# Reading a Nanobody Interface on a Helix-Turn-Helix Protein

The target is a helix-turn-helix domain-containing protein from Streptomyces, a member of a broad class best known for binding DNA. The binder is a nanobody, a single antibody domain that reaches its target mainly through three loops, CDR1, CDR2 and CDR3.

The chemical problem is a mixed surface. Greasy side chains from helices, strands and loops lie close to acidic ones, with a polar stretch of helix at one edge. A binder has to cover the grease, answer the charges and satisfy the polar groups all at once.

All structures and outcomes here are computed: the verdicts rest on predicted interface scores, not on measured affinities. Whether any of these designs binds in reality is unknown.

Residues are numbered sequentially along each chain, not by an antibody scheme.

Target sequence: MSIRLRTDAFRELAQTHGHLTMQQQATAAGLGIGTISRLRSGEPAGQRAVAALLTVYGVEFDDLFQVTATVPAPRKPVAV

Starting nanobody sequence: DVQLQASGGGSVQAGGSLRLSCVASQNISSFVVLGWYRQVPGSQRERVALILESITIYAGSVEGRFTISRDNAKNSIYLQMNNLKPEDSAVYYCRARDLRVYWGQGTQVTVSS

Predicted complex (target, then binder):
């Protein structure tokens, strides 16, 4: 099982907090911009990323993350 | 099918301590996230503490006073609550998350000044 970001919820929270670019999102969370990019593309979230984003946005786990069955999948392009 | 039973609530004076326990009917190592939530009547349940595999997350209002822990051998999670305050009074719920969400029945914590 994997933790994955709810991308629509994240986009709305980031907009409300003025984090409009991936760089702003990464800086606010203390994460790398590549980490933000991978999370937004649906890759599994690590524990540090989960803790950082919940702390930054002050929301409940299920507001920002979902749990999915772990499946092998090719990398997806980042949505523009 | 997963059952969670929370216990350890009670009444205590401000500054006191309580330890909550939550026992699961199955191996807790199978859950992705475990945690404690609390609810005051008329409000939404709020996150108190979460524990993932190795990292813990606390609400700002309880950080430094509360400690979440787990014992996989006993299929249990705990919430050690120190320096309790009247605003900590609530029904406390344990929660387990895999593909589904499982809630325990609440245990009342009452802190009097």
């Amino acid at each position: 099982m994997s933790i994955r970001l709810r991308t629509d919820a994240f986009r709305e929270l980031a907009q409300t907090h003025g984090h409009l670019t991936m760089q702003q999102q990464a800086t606010a969370a203390g994460l790398g911009i590549g980490t933000i990019s991978r999370l937004r593309s649906g890759e599994p979230a690590g524990q540090r990323a989960v803790a950082a984003l919940l702390t930054v946005y002050g929301v409940e786990f299920d507001d920002l993350f979902q749990v999915t069955a772990t499946v092998p999948a090719p990398r997806k392009p980042v949505a523009v | 099918d997963v059952q969670l039973q929370a216990s350890g609530g009670g009444s205590v004076q401000a500054g006191g301590s309580l330890r909550l326990s939550c026992v699961a009917s199955q191996n807790i190592s199978s859950f992705v996230v475990l945690g404690w939530y609390r609810q005051v009547p008329g409000s939404q349940r709020e996150r108190v503490a979460l524990i993932l595999e190795s990292i813990t997350i606390y609400a700002g209002s309880v950080e430094g006073r509360f400690t979440i822990s787990r014992d996989n051998a006993k299929n249990s999670i705990y919430l050690q609550m120190n320096n309790l305050k009247p605003e900590d009074s609530a029904v406390y719920y344990c929660r387990a998350r895999d593909l589904r969400v499982y809630w325990g029945q609440g245990t009342q914590v009452t802190v009097s000044s």

In the starting model, the binder's V32 (CDR1) and L99 (CDR3) cover the target's M1 and V67, and V33 (CDR1) meets F61. From CDR2, L52 and I57 lie against the helix residues V50 and A51, while S54 and I55 bond to Q47. Binder arginines R47 and R95 pair with the acids E60 and D62. Each design below is compared with the parent, the best design so far.

## I57->E

I57->E is expected to leave binding about as it is, so the parent stays. Position 57 is in CDR2, where isoleucine rests on the target's A51. The glutamate still touches A51 and also reaches L54. A charged side chain is usually a poor partner for greasy residues, but the extra contact may offset that cost.

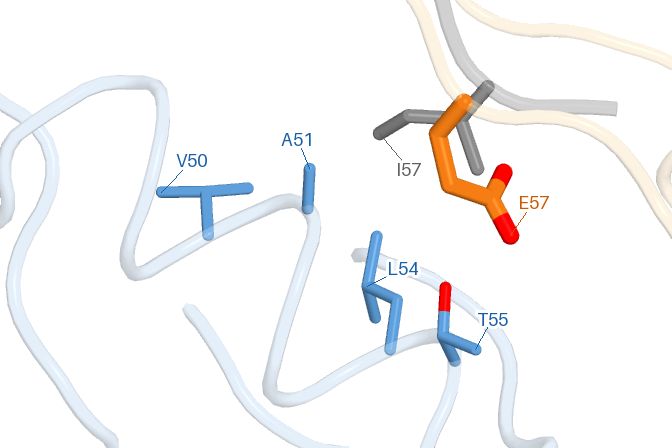
I57->E in close-up, with the old side chain gray, the new one orange and target residues V50, A51, L54 and T55 blue. Each close-up shows one of several predicted models, with close polar atoms joined by dashes; only those that persist from model to model count as bonds in the text.

## R97->W

Note on R97->W: predicted binding goes up, and this design becomes the parent. In CDR3, R97 forms a salt bridge with the target's D62 and touches V67, but it also sits near R6, another positive charge. Tryptophan gives up the salt bridge, keeps a hydrogen bond to D62 and lies against F61. Losing the like-charge repulsion and gaining an aromatic contact probably outweigh the lost ion pair.

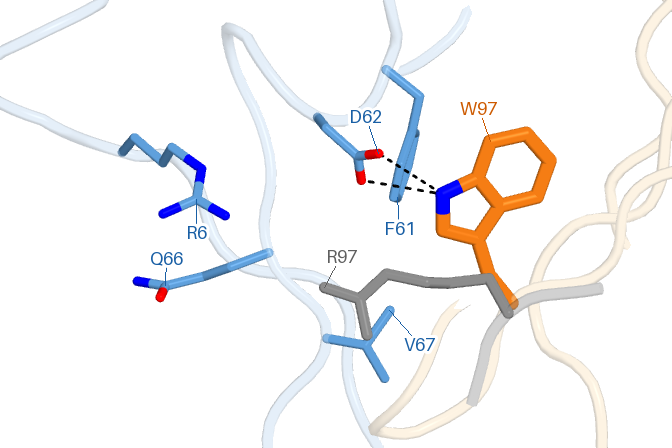
R97->W beside target residues R6, F61, D62, Q66 and V67.

## L50->E / I55->V / D98->Y / L99->F

Let's talk about L50->E/I55->V/D98->Y/L99->F. The model says it hurts binding to the target, so the parent is kept. In CDR3, Y98 has only a marginal contact with M1, where D98 had a firm one, and F99 loses T68. In CDR2, V55 keeps its backbone hydrogen bond to Q47 but no longer touches R48, and E50 stays at the margin near L54. Elsewhere, Y37 loses its hydrogen bond to E60 and W97 its bond to D62. New contacts from V32, R47 and E53 do not appear to make up for this. The lost polar bonds are a plausible cause, but the four substitutions cannot be separated.

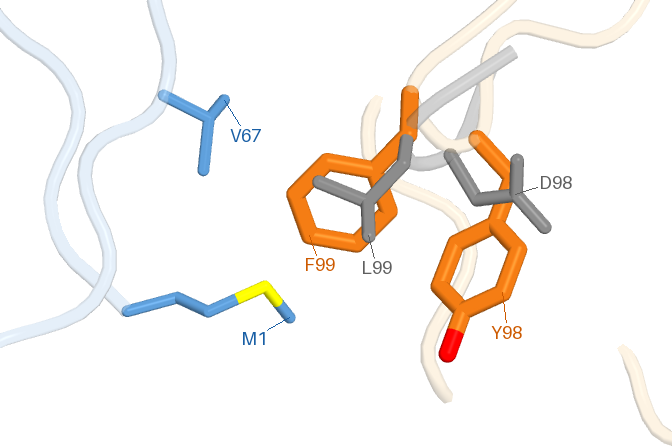
L99->F and D98->Y near target residues M1 and V67, with the old binder laid onto the new pose.

## S54->T / I55->V

As a variant of the parent, S54->T/I55->V is predicted to be a stronger binder of the target, and it becomes the new parent. Both residues are in CDR2, above Q47. T54 keeps both of serine's hydrogen bonds to Q47, one through its backbone and one through its side chain, as expected when one hydroxyl replaces another. V55 keeps its own backbone bond and its packing on Q47, but gives up R48. These contacts show what is preserved; they do not explain the gain, which belongs to the pair.

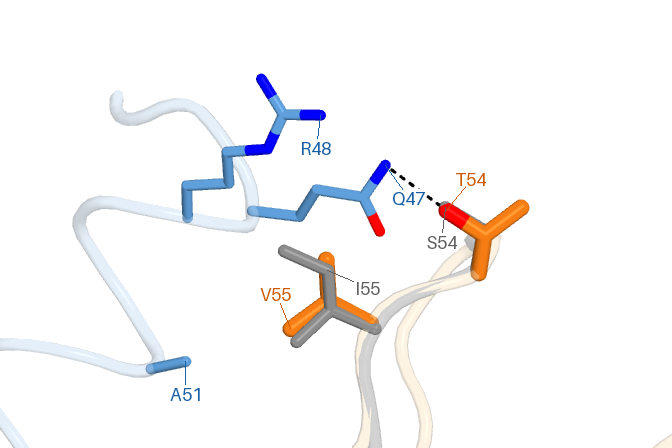
S54->T and I55->V near target residues Q47, R48 and A51.

## I28->L

Here is the call for I28->L: predicted binding is flat, and the parent stays. Position 28 is in CDR1 but has no steady contact with the target, before or after. Exchanging one greasy side chain for another of the same size, away from the interface, would be expected to matter little.

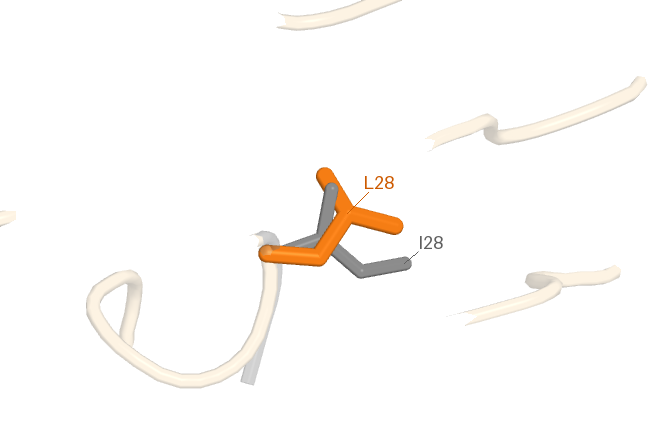
I28->L in CDR1, with no target residue close enough to be drawn.

## S30->Q / L50->I / L99->I / V101->L

S30->Q/L50->I/L99->I/V101->L is expected to weaken binding, and the parent is unchanged. In the parent, L99 covers M1, V67, T68 and A69. I99 has only slight contact with M1 and V67. I50 gains F61, and R47 now pairs with E60, but Y37 loses its hydrogen bond to E60. Q30 stays marginal, and L101 loses a faint contact with D62. The thinner greasy cover around position 99 may explain the drop, though four changes arrive together.

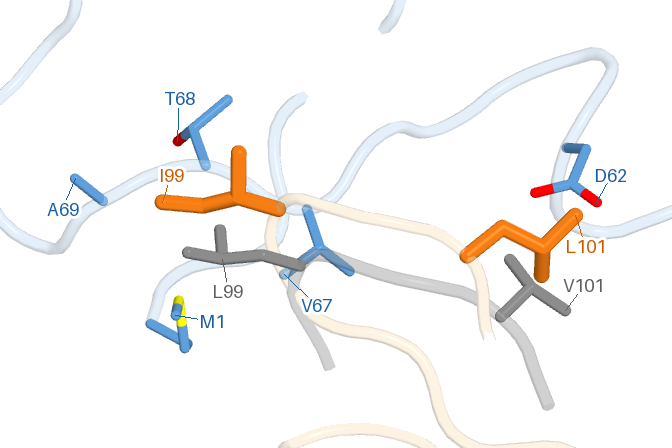
L99->I and V101->L near target residues M1, D62, V67, T68 and A69.

## V55->N / L99->I

Note on V55->N/L99->I: predicted binding goes down, and the parent stays. N55 keeps valine's contacts with Q47, including the backbone hydrogen bond. I99 still touches M1 and A69 but loses V67 and T68. The smaller greasy contact in CDR3 is one likely reason; placing a more polar side chain at 55 could also contribute.

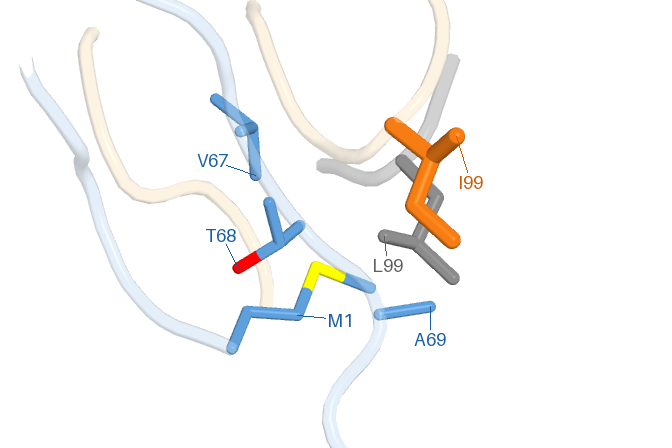
L99->I near target residues M1, V67, T68 and A69, from the design that also carries V55->N.

## S30->Y / T54->G / I57->T / L99->I

Let's talk about S30->Y/T54->G/I57->T/L99->I. It is predicted to hurt binding badly, so the parent is kept. The model does not settle on a reliable binding arrangement, which leaves no new contacts to interpret. In the parent, T54 bonds to Q47, I57 lies on A51 and L99 covers the M1 patch. Glycine has no side chain to offer a hydrogen bond, which may be part of the loss, but the blame cannot be divided.

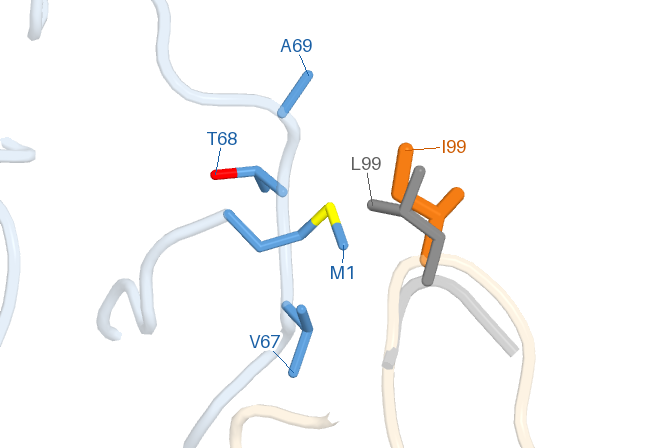
L99->I near target residues M1, V67, T68 and A69, from the design that also changes positions 30, 54 and 57.

## L50->I / L52->M

As a variant of the parent, L50->I/L52->M is predicted to be a weaker binder of the target, and the parent stays. M52 still packs on Q47 and V50, as L52 did. I50 keeps a marginal contact with L54 but loses a similar one with F61. All the side chains involved are greasy, so polarity is not the issue. A poorer fit is possible, but the contacts explain little of the drop.

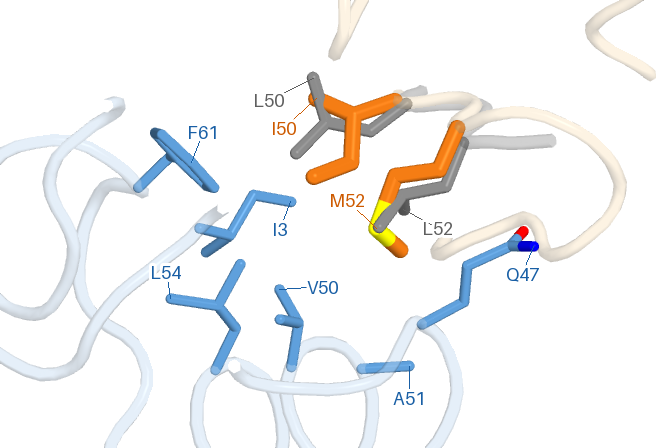
L50->I and L52->M near target residues I3, Q47, V50, A51, L54 and F61.

## L52->T

Here is the call for L52->T: predicted binding is far down, and the parent stays. This is a single substitution, so the effect belongs to position 52. Leucine there rests on Q47 and V50 in the middle of the CDR2 contact. Threonine is smaller and more polar, and probably cannot replace that greasy cover. The model finds no dependable pose for this design.

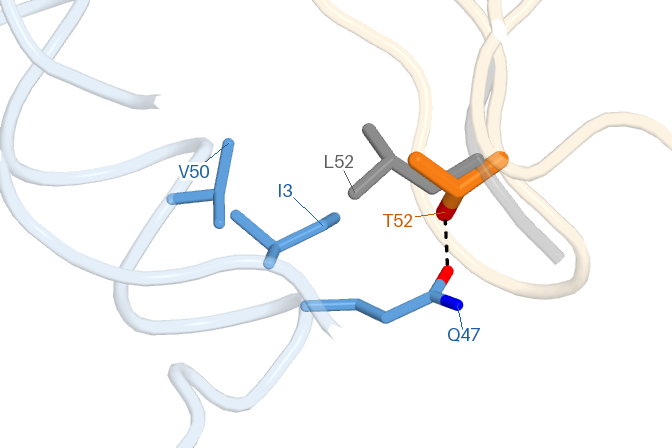
L52->T near target residues I3, Q47 and V50.

## S30->D / V101->A

S30->D/V101->A is expected to leave binding about as it is, and the parent is retained. D30, in CDR1, keeps serine's slight contact with M1. A101, in CDR3, loses valine's equally slight contact with D62. Both positions sit at the edge, so there was little contact to lose.

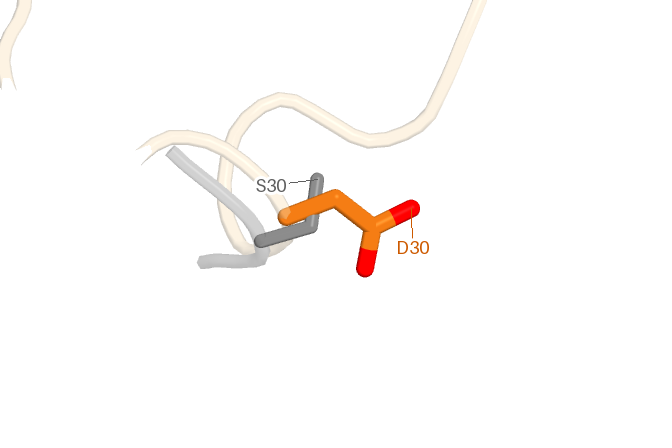
S30->D in CDR1, with no target residue close enough to be drawn.

## L50->A / I57->L

Note on L50->A/I57->L: predicted binding goes down sharply, and the parent stays. L57 keeps A51 and adds L54, while A50 loses its slight contacts with L54 and F61. The changes spread further: W97 loses its hydrogen bond to D62, and D98 and L99 both come away from M1. New contacts, including a salt bridge from R95 to E60, do not compensate in the model. Alanine may be too small to support this region, though the pair was not separated.

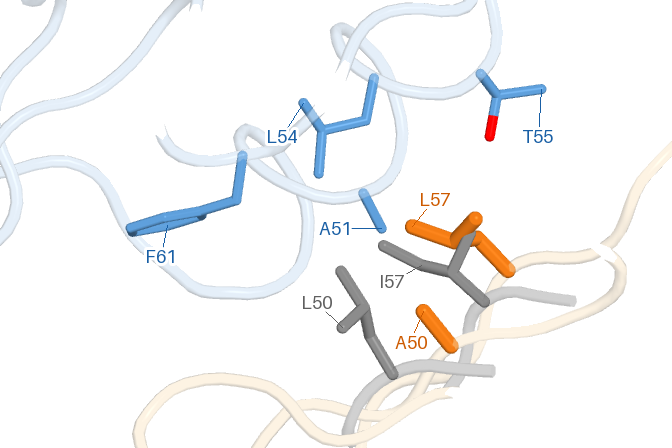
L50->A and I57->L near target residues A51, L54, T55 and F61.

## T54->I / L99->F

Let's talk about T54->I/L99->F. It is predicted to hurt binding to the target, so the parent is kept. F99 holds the same four target residues as L99. I54 keeps the backbone hydrogen bond to Q47 but loses the side-chain one, since isoleucine has no polar group there. E53 gains a hydrogen bond to Q47, apparently without making up the difference. The lost side-chain bond is the clearest suspect, although phenylalanine's bulk may also matter.

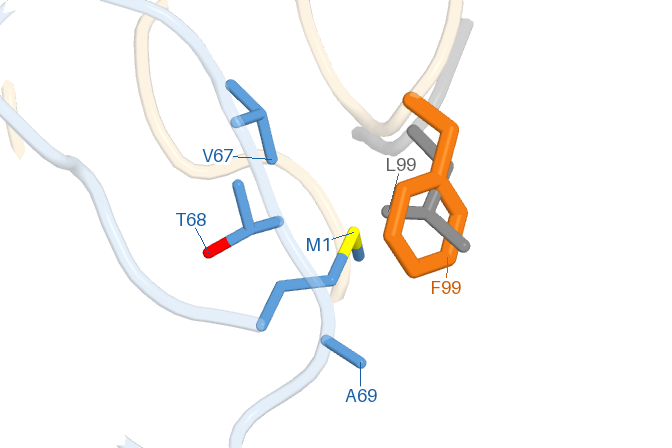
L99->F near target residues M1, V67, T68 and A69, from the design that also carries T54->I.

## V32->H / L50->I / T54->L / D98->H

As a variant of the parent, V32->H/L50->I/T54->L/D98->H is predicted to be a far weaker binder of the target, and the parent stays. No trustworthy pose emerges. In the parent, V32 covers M1, I3 and V67, D98 touches M1, and T54 bonds to Q47. Histidine is more polar than valine and suits a greasy patch less well, while leucine cannot supply threonine's side-chain hydrogen bond. Either could contribute.

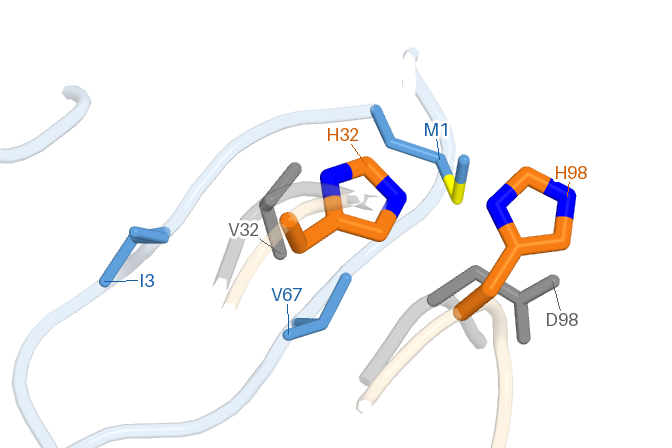
V32->H and D98->H near target residues M1, I3 and V67, with the variant laid onto the earlier design's pose.

## T54->S / V55->I / W97->Y / V101->S

Here is the call for T54->S/V55->I/W97->Y/V101->S: predicted binding is down, and the parent stays. S54 keeps both hydrogen bonds to Q47, and I55 regains R48. Y97 still meets F61 and bonds to D62, S101 remains marginal, and L99 loses A69. Tyrosine is a smaller aromatic than tryptophan, which may cost something, but the contacts are too similar to explain the result.

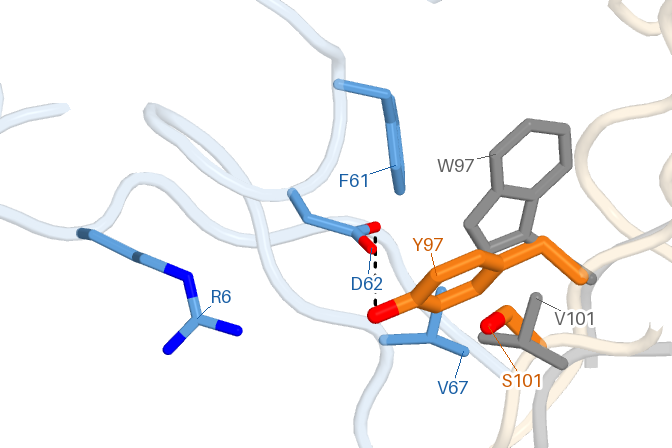
W97->Y and V101->S near target residues R6, F61, D62 and V67.

## S30->Q / L50->D / L99->I / V101->S

S30->Q/L50->D/L99->I/V101->S is expected to weaken binding, and the parent is unchanged. D50 has only a faint contact with F61, and I99 keeps M1 and A69 but loses V67 and T68. Q30 loses its slight touch on M1, S101 stays marginal near D62, and Y37 loses its hydrogen bond to E60. A charge beside a greasy ring is a likely burden, but it is one change among four.

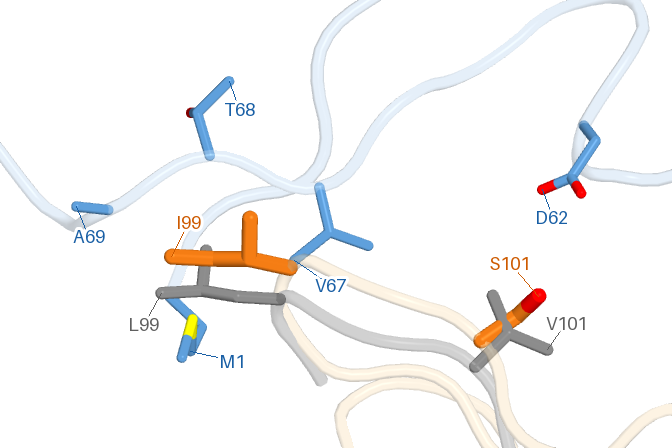
L99->I and V101->S near target residues M1, D62, V67, T68 and A69.

## S30->D / V33->A / R100->N / V101->S

Note on S30->D/V33->A/R100->N/V101->S: predicted binding goes up, and this design becomes the parent. D30 and S101 keep the slight contacts of the residues they replace, and position 100 has no steady target contact before or after. A33, in CDR1, has a weaker hold on F61 than V33 did, as its smaller side chain would suggest. Nothing in these contacts accounts for the gain, so it belongs to the set as a whole.

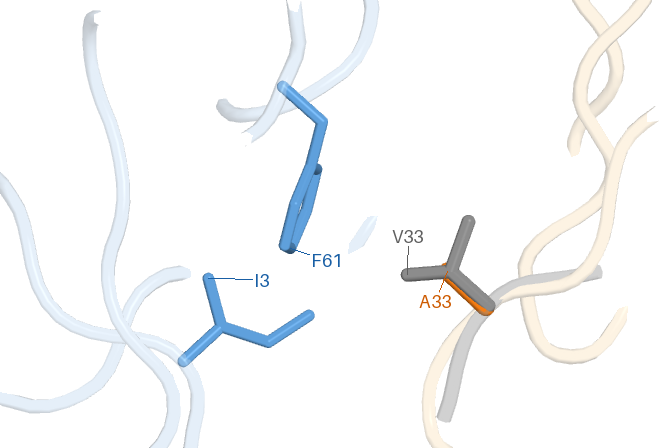
V33->A near target residues I3 and F61.

## The overall best

The last parent is the overall best, and it is predicted to bind far more strongly than the starting design. It carries S30->D, V33->A, S54->T, I55->V, R97->W, R100->N and V101->S.

Final nanobody sequence: DVQLQASGGGSVQAGGSLRLSCVASQNISDFVALGWYRQVPGSQRERVALILETVTIYAGSVEGRFTISRDNAKNSIYLQMNNLKPEDSAVYYCRAWDLNSYWGQGTQVTVSS

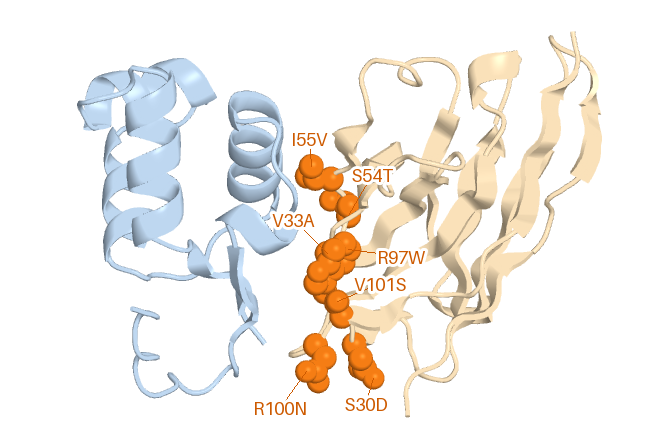
The whole final complex, with the target pale blue, the binder pale orange and the side chains that differ from the start shown as orange spheres.

## What this target wants from a binder

The predictions favor a greasy core with a few well-placed polar bonds. At position 52, keep leucine against Q47 and V50; threonine alone was enough to cause a large predicted loss. Leucine is also the safer choice at 50 and 99. Every replacement tried at either position fell in a weaker design, though always alongside other changes.

At 97, the predictions favor tryptophan, which meets F61 and bonds to D62 without bringing a positive charge near R6. At 54, they favor a small hydroxyl side chain that can bond to Q47, with threonine in the best design. Position 55 suits valine, whose backbone also bonds to Q47.

V32 and D98 help cover M1, and the designs that altered them were weaker, but never through those changes alone. R95 pairs with D62, while Y37 and R47 serve the E60 edge; none of these three was substituted, so their value is inferred from contacts.

Position 57 tolerated glutamate in the starting design. Positions 28, 30 and 101 look permissive, and the best design accepts alanine at 33 and asparagine at 100. Above all, avoid trimming the greasy contact at 52, and be wary of losing the side-chain bond at 54.